# Nanobody variants against a secretion system sorting domain protein

The target is a secretion system C-terminal sorting domain-containing protein from the Bacteroidota/Chlorobiota group.

Target sequence: MLPKEFALEQNYPNPFNPITTIKYDLPVDSRVSLVVFNILGQEVVMLANGEQKAGYRSVEWNASNVASGVYFYRLEACNFTSVKKLLLLR

Starting nanobody, numbered sequentially along the chain: QVQLVETGGGLVQPGGSLRLSCTASGFTSPYTVMNWVRQAPGKGLEWLSSIDSGDGEKLYADSVKGRFTISRDNAKNTLYLQMNSLQPDDTAVYFCAKIDIDESGNLFAYWGQGTQVTVSS

This is the structural model for those sequences.
């Protein structure tokens, strides 16, 4: 079954240590960018970059190499953009 | 433009309390996360606490949970950090940081100049 609209879910677990899952919905085949930023606004990691088929999508972030704190993740897919925050407690 | 000014630092004895303030001015994005961060001598930046402009959710680092309380006064555009049970390890420059997220999803980070907190006998 395909999603009816673009969506970005809150990561789970949150808070997390050191692995969390980010789920998002693509109603159509899309060029996707999923990037994590720190509180300085700097890119920490790119979790997805490229063409993806429509569907319910999922990616893991293993944050073993970064400090505890608040981070932001931004999904860009076609003209859809959404940002959410996540909390790493190591 | 956007400006953050921290005040309230100073010298305090172990076990003491201080209240830090951060006054923000300039343009404010529809969505903002306000943060307290500190830097101890010779150390990197340590995130302490955040408060979300939307739902008011408060988050704390384990190192300060139970001792520090973040709050804000939207009418005064001021962020607070109440610090209790201060110990020498809390000695640091304390910064207020603001993350704005615009309607296009772009993130903008703003930082204050910092205020010194010294905990010493």
């Amino acid at each position: 079954m395909l999603p009816k609209e673009f969506a970005l879910e809150q990561n789970y677990p949150n808070p997390f240590n050191p692995i969390t899952t980010i789920k998002y919905d693509l109603p159509v085949d899309s060029r996707v960018s999923l990037v994590v930023f720190n509180i300085l606004g700097q890119e920490v990691v790119m979790l997805a970059n490229g063409e993806q088929k429509a569907g319910y999508r999922s990616v893991e972030w293993n944050a073993s190499n970064v400090a505890s704190g608040v981070y932001f993740y931004r999904l860009e897919a076609c003209n859809f953009t959404s940002v959410k925050k996540l909390l790493l407690l190591r | 433009q956007v400006q953050l000014v921290e005040t309230g630092g100073g010298l305090v004895q172990p076990g003491g309390s201080l209240r830090l303030s951060c006054t923000a001015s300039g343009f404010t994005s529809p969505y903002t996360v306000m943060n307290w961060v500190r830097q101890a001598p010779g150390k990197g930046l340590e995130w302490l606490s955040s408060i979300d402009s939307g739902d008011g959710e408060k988050l704390y680092a384990d190192s300060v949970k139970g001792r520090f309380t973040i709050s804000r006064d939207n009418a005064k555009n001021t962020l607070y950090l109440q610090m209790n049970s201060l110990q020498p390890d809390d000695t640091a420059v304390y910064f207020c940081a603001k993350i704005d997220i615009d309607e296009s999803g772009n993130l903008f980070a703003y930082w204050g100049q910092g205020t010194q907190v010294t905990v010493s006998s």

All structures and binding outcomes here are computed predictions, not assay results.

## CDR3 and its neighbours around target Phe72

Q: Binder Ile101 rests against target Phe72 and Val83, Gly105 grazes target Arg74, Thr81 and Val83, and Leu107 covers target Phe37 and Phe72. Does I101L+G105S+L107K reduce affinity?

A: Yes, predicted affinity falls sharply, and no reliable pose emerges. Lysine's charge probably suits the two aromatic rings poorly, though any of the mutations could contribute.

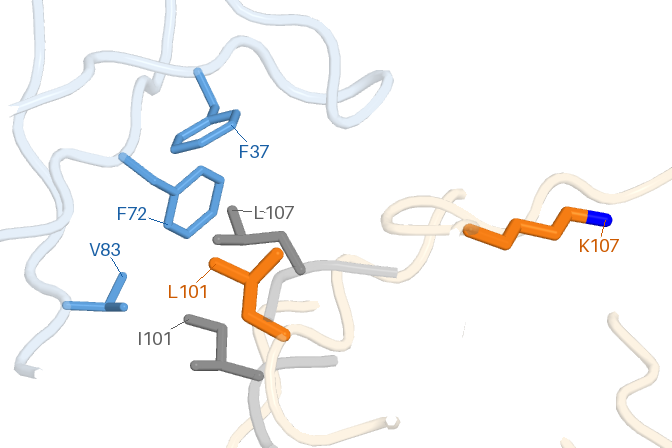
I101L+L107K is overlaid on the parent pose, with old side chains gray, new ones orange, and target Phe37, Phe72 and Val83 blue. Here and below, any dashes link polar atoms that lie close in one sampled model; some don't hold up in repeat predictions, and the text doesn't count them.

Q: Binder Gly105 only brushes the target, while Ala109 contacts target Leu40. With G105Y+A109G, would the binder hold more firmly?

A: Yes, far more firmly in the model, and this design becomes the parent sequence. Tyr105 lies along target Thr81, Ser82 and Val83, its backbone hydrogen-bonding to target Arg74. Gly109 skims target Ile39 and Leu40, binder Asn35 reaches target Ile39, and binder Asp52 and Ile101 lose some packing. Added aromatic surface, relief of crowding at 109, or both may explain the gain.

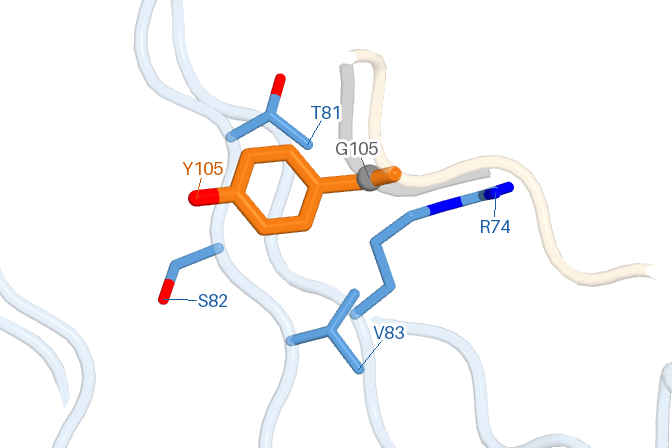
G105Y is shown with target Arg74, Thr81, Ser82 and Val83.

Q: Binder framework residue Trp47 covers target Gly69, Val70 and Leu87, Asn106 grazes target Arg74, and Leu107 meets target Phe37 and Phe72. Does W47E+N106E+L107N tighten or loosen the modelled complex?

A: It loosens it greatly, leaving the pose uncertain. Making two hydrophobic contacts polar probably removes important packing.

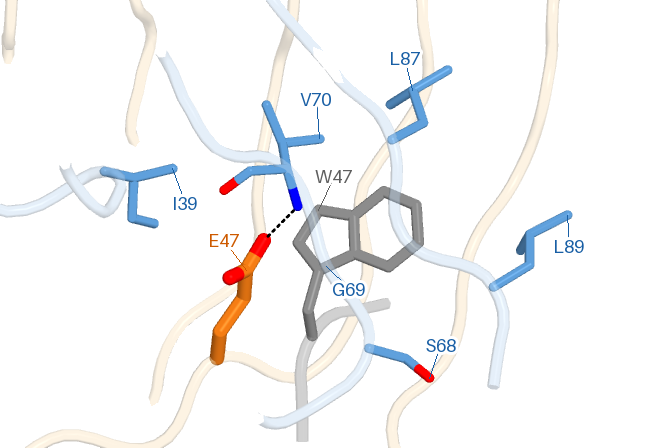
W47E is shown with target Ser68, Gly69, Val70 and Leu87.

Q: Binder Ile99 bridges target Ile39 and Phe72, and Tyr105 lines target Thr81 to Val83. Which binds more strongly, I99E+Y105L or the parent sequence?

A: The parent sequence, by a wide predicted margin. The variant cannot be placed reliably, plausibly because burying glutamate between hydrophobic residues is costly. Losing the tyrosine may also matter.

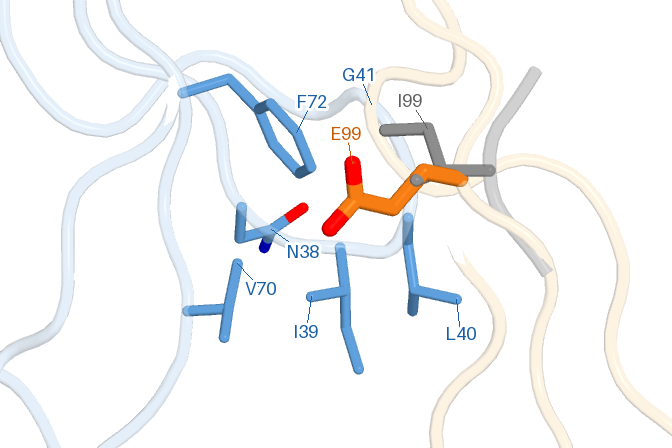
I99E is overlaid on the parent pose near target Ile39 and Phe72.

Q: Binder Asp52 forms a salt bridge with target Lys85, while Ile99 and Ile101 share target Phe72. Is D52E+I99N+I101L likely to improve, impair or maintain binding?

A: It is predicted to impair binding severely, with no dependable pose. Polar asparagine at a hydrophobic site is one suspect, though the conservative mutations also alter shape.

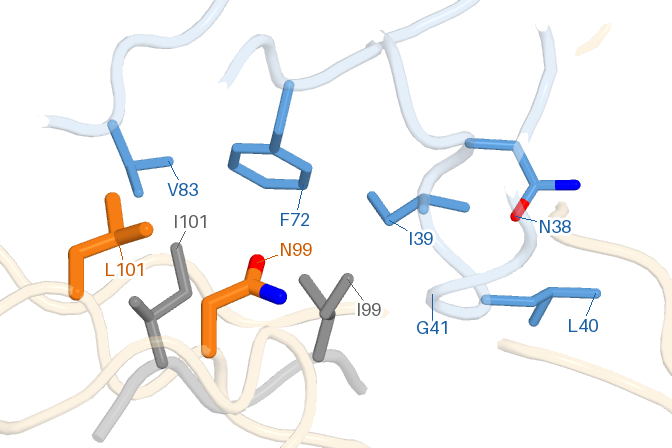
I99N+I101L is shown with target Ile39, Phe72 and Val83.

Q: Binder Ile99 contacts target Ile39 and Phe72, Ser104 brushes target Thr81, and Tyr105 covers target Thr81 to Val83. Does I99V+S104G+Y105G reduce affinity?

A: Yes, computed affinity drops steeply. Val99 keeps both partners, Gly104 grazes target Glu76 and Thr81, and binder Ile101 regains target Val83. Gly105 keeps the backbone hydrogen bond but loses the ring's packing, which may be costly when little replaces it.

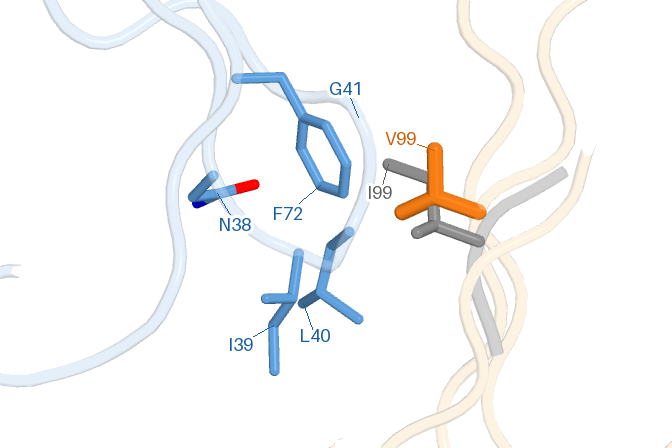
I99V is shown with target Ile39 and Phe72.

## The CDR2 salt bridge and CDR3 positions 106 and 107

Q: Binder Asp52 pairs with target Lys85, and Leu107 sits against target Phe37 and Phe72. Would D52Y+L107Y give a firmer hold?

A: No, the predicted hold is far weaker and the pose unresolved. Tyrosine cannot form the salt bridge, and at 107 it may be too bulky.

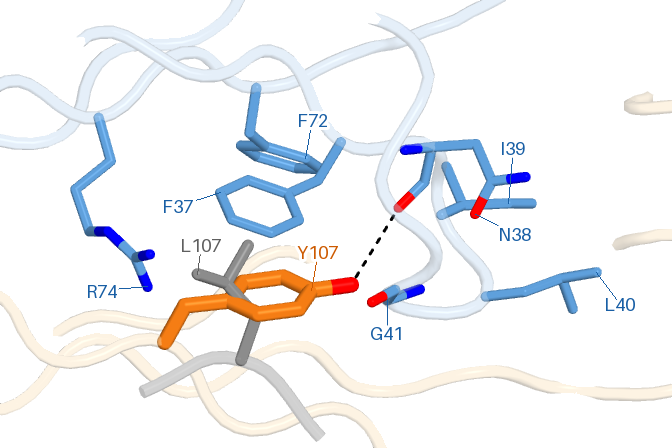
L107Y is shown with target Phe37, Phe72 and Arg74.

Q: Binder Asp52 offsets the charge of target Lys85, and Asn106 lightly touches target Arg74. Does D52N+N106D tighten or loosen the modelled complex?

A: It loosens it greatly, and no trustworthy pose remains. Asparagine keeps aspartate's size without its charge, which suggests that the salt bridge matters, although Asp106 could also be responsible.

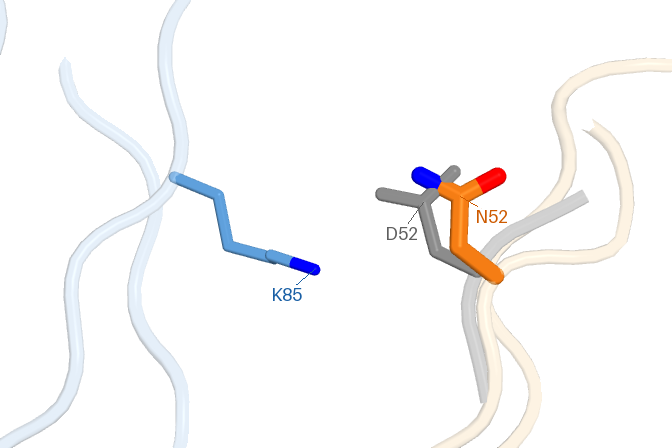
D52N is overlaid on the parent pose beside target Lys85.

## The base and tip of CDR3

Q: Binder Ala97 hardly reaches target Ile39. Which binds more strongly, A97V or the parent sequence?

A: The variant is predicted to be stronger and becomes the parent sequence. Val97 nestles against target Ile39 and Leu40, its two extra methyl groups probably filling a hydrophobic gap.

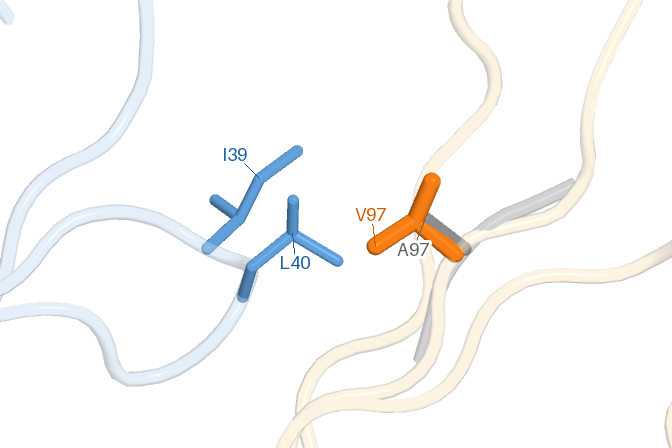
A97V is shown with target Ile39 and Leu40.

Q: Binder Val97 contacts target Ile39 and Leu40, Tyr105 lines target Thr81 to Val83, and Gly109 shares a backbone hydrogen bond with target Leu40. Should V97A+Y105A+G109A improve, impair or maintain binding?

A: It is expected to impair binding greatly. Ala97 scarcely meets the target. Ala105 and Ala109 make packing contacts but lose their backbone hydrogen bonds. Binder Trp47 leaves target Ser68, while Ile101 gains target Val83. Several losses probably add up.

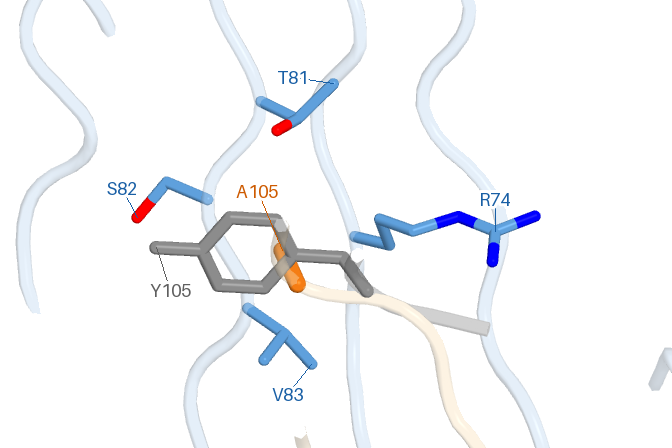
Y105A is shown with target Arg74, Thr81, Ser82 and Val83.

Q: Binder Tyr105 covers target Thr81 to Val83, and Tyr110 skims target Leu40. Does Y105E+Y110I reduce affinity?

A: Yes, predicted affinity is much lower, with no reliable pose. Glutamate may be costly to strip of water where the ring lay, but Ile110's share is unknown.

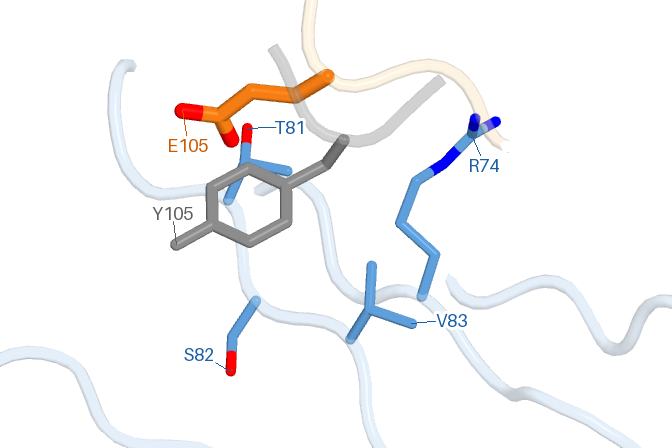
Y105E is shown with target Arg74, Thr81, Ser82 and Val83.

## CDR1, CDR3 and the target strand around Val83

Q: Binder Tyr31 grazes target Lys85, Ser104 brushes target Thr81, and Tyr105 rests on target Thr81 to Val83. With Y31W+S104G+Y105G, would the binder hold more firmly?

A: Yes, the modelled hold is firmer, and this design becomes the parent sequence. Trp31 spreads over target Phe72, Val83, Lys84 and Lys85. Gly105 keeps its hydrogen bond to target Arg74, and binder Ile101 regains target Val83. The same glycines fared badly alongside I99V, so the broad indole ring plausibly makes up for the lost Tyr105, although Y31W is not tested alone.

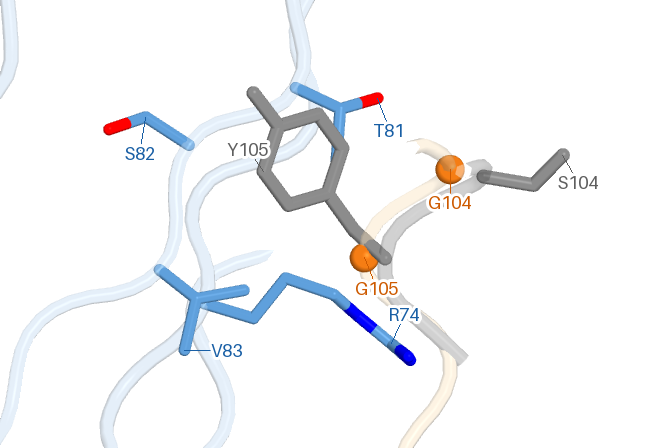
S104G+Y105G is shown with target Arg74, Thr81, Ser82 and Val83.

## CDR2 and the CDR3 residues facing target Ile39 and Phe72

Q: Binder Lys58 has no lasting target contact, and Ile99 bridges target Ile39 and Phe72. Does K58I+I99V tighten or loosen the modelled complex?

A: Neither; it looks about the same, and the parent sequence stays. Ile58 finds no steady partner, Val99 keeps both contacts, and binder Gly109 gains a backbone hydrogen bond with target Leu40. Valine, also branched and hydrophobic, seems adequate here.

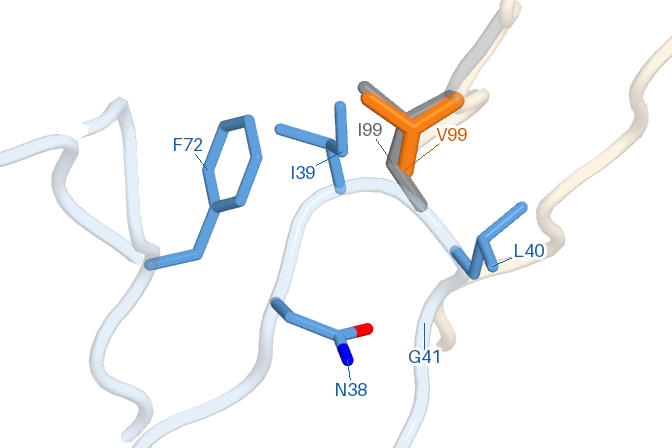
I99V is shown with target Ile39, Leu40 and Phe72.

Q: Binder Ile99 sits against target Ile39 and Phe72, and Asn106 grazes target Arg74. Which binds more strongly, I99H+N106W or the parent sequence?

A: The parent sequence is predicted to be far stronger, and the variant has no settled pose. Histidine may be too polar for this site, or tryptophan may disturb the loop.

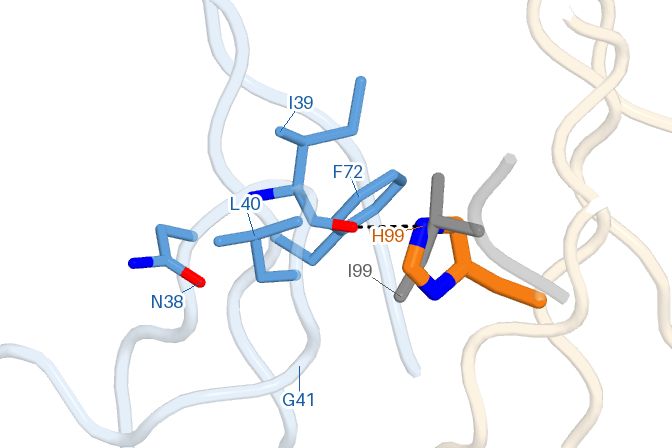
I99H is shown with target Ile39 and Phe72.

Q: Binder Asp52 pairs with target Lys85, Ile99 meets target Ile39 and Phe72, and Ile101 meets target Phe72 and Val83. Is D52Q+I99M+I101F likely to improve, impair or maintain binding?

A: It is predicted to impair binding heavily, leaving the pose uncertain. The lost charge, a poor fit of the longer or bulkier hydrophobic side chains, or both could be the cause.

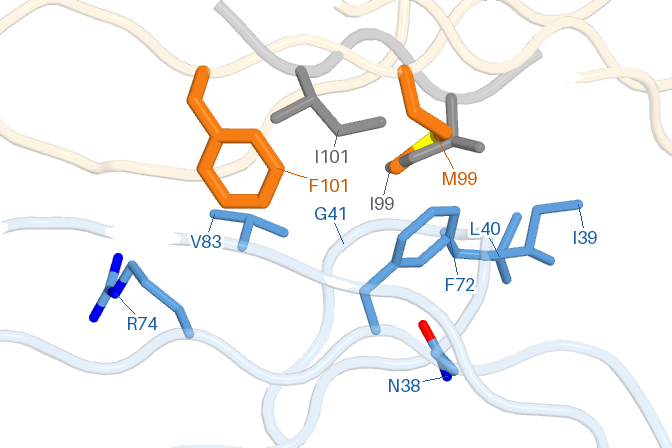
I99M+I101F is shown with target Ile39, Phe72 and Val83.

Q: Binder Val97 presses against target Ile39. Does V97A alone reduce affinity?

A: Yes, computed affinity falls sharply. Ala97 only brushes target Ile39, and binder Trp31 loses target Phe72 and Lys85, although binder Asp52 gains packing with that lysine. Valine's bulk apparently helps seat the wider interface.

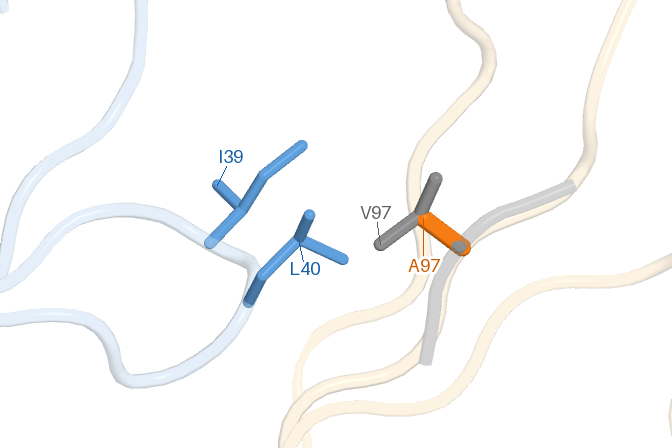
V97A is shown with target Ile39 and Leu40.

Q: Binder Gly54 has no stable target contact, Val97 meets target Ile39, and Ile99 spans target Ile39 and Phe72. Would G54I+V97A+I99V give a firmer hold?

A: No, the predicted hold is far weaker. Val99 keeps its partners, but neither Ile54 nor Ala97 steadily touches the target. V97A is the likeliest cause, given its effect alone.

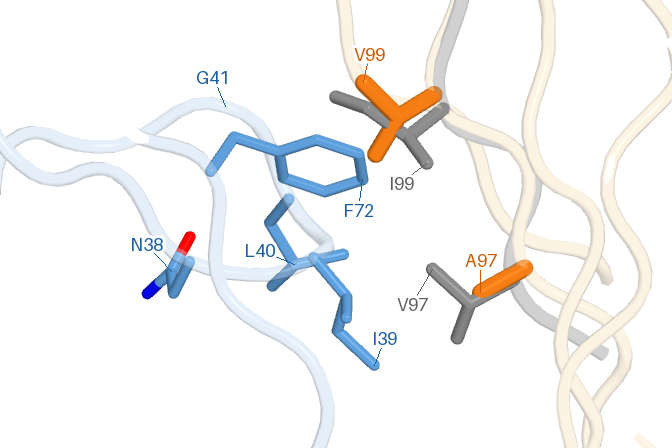
V97A+I99V is shown with target Ile39, Leu40 and Phe72.

## The whole interface

The best design differs from the start by Y31W+A97V+S104G+A109G. It is predicted to bind far better, with a confidently modelled interface.

Final sequence: QVQLVETGGGLVQPGGSLRLSCTASGFTSPWTVMNWVRQAPGKGLEWLSSIDSGDGEKLYADSVKGRFTISRDNAKNTLYLQMNSLQPDDTAVYFCVKIDIDEGGNLFGYWGQGTQVTVSS

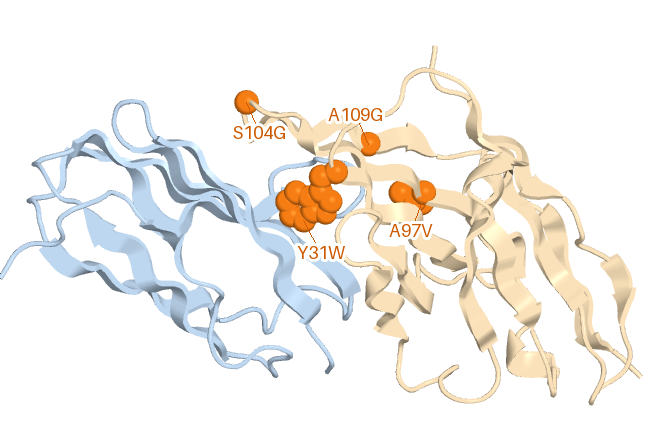
The final complex shows the target in pale blue, the binder in pale orange, and side chains differing from the start as orange spheres.

The predictions favor a close hydrophobic fit around target Ile39 and Phe72. On the binder, that means valine over alanine at 97, isoleucine or valine at 99, and keeping Val33, Asn35, Ile101 and Leu107. Binder Trp47 and Leu59 cover target Leu87, while Trp111 covers target Leu40.

They also favor an aromatic side chain on the target strand around Val83, from binder Trp31 or Tyr105. The best design retains acidic Asp52 and Glu57 opposite target Lys85, a backbone hydrogen bond from 105 to target Arg74, and glycine at 109.

The predictions argue against polar or charged residues at binder positions 47, 99 and 107, aromatic rings at 101 and 107, and removing the charge at 52. These warnings come from combined mutations, so each is less certain than the case against shrinking Val97.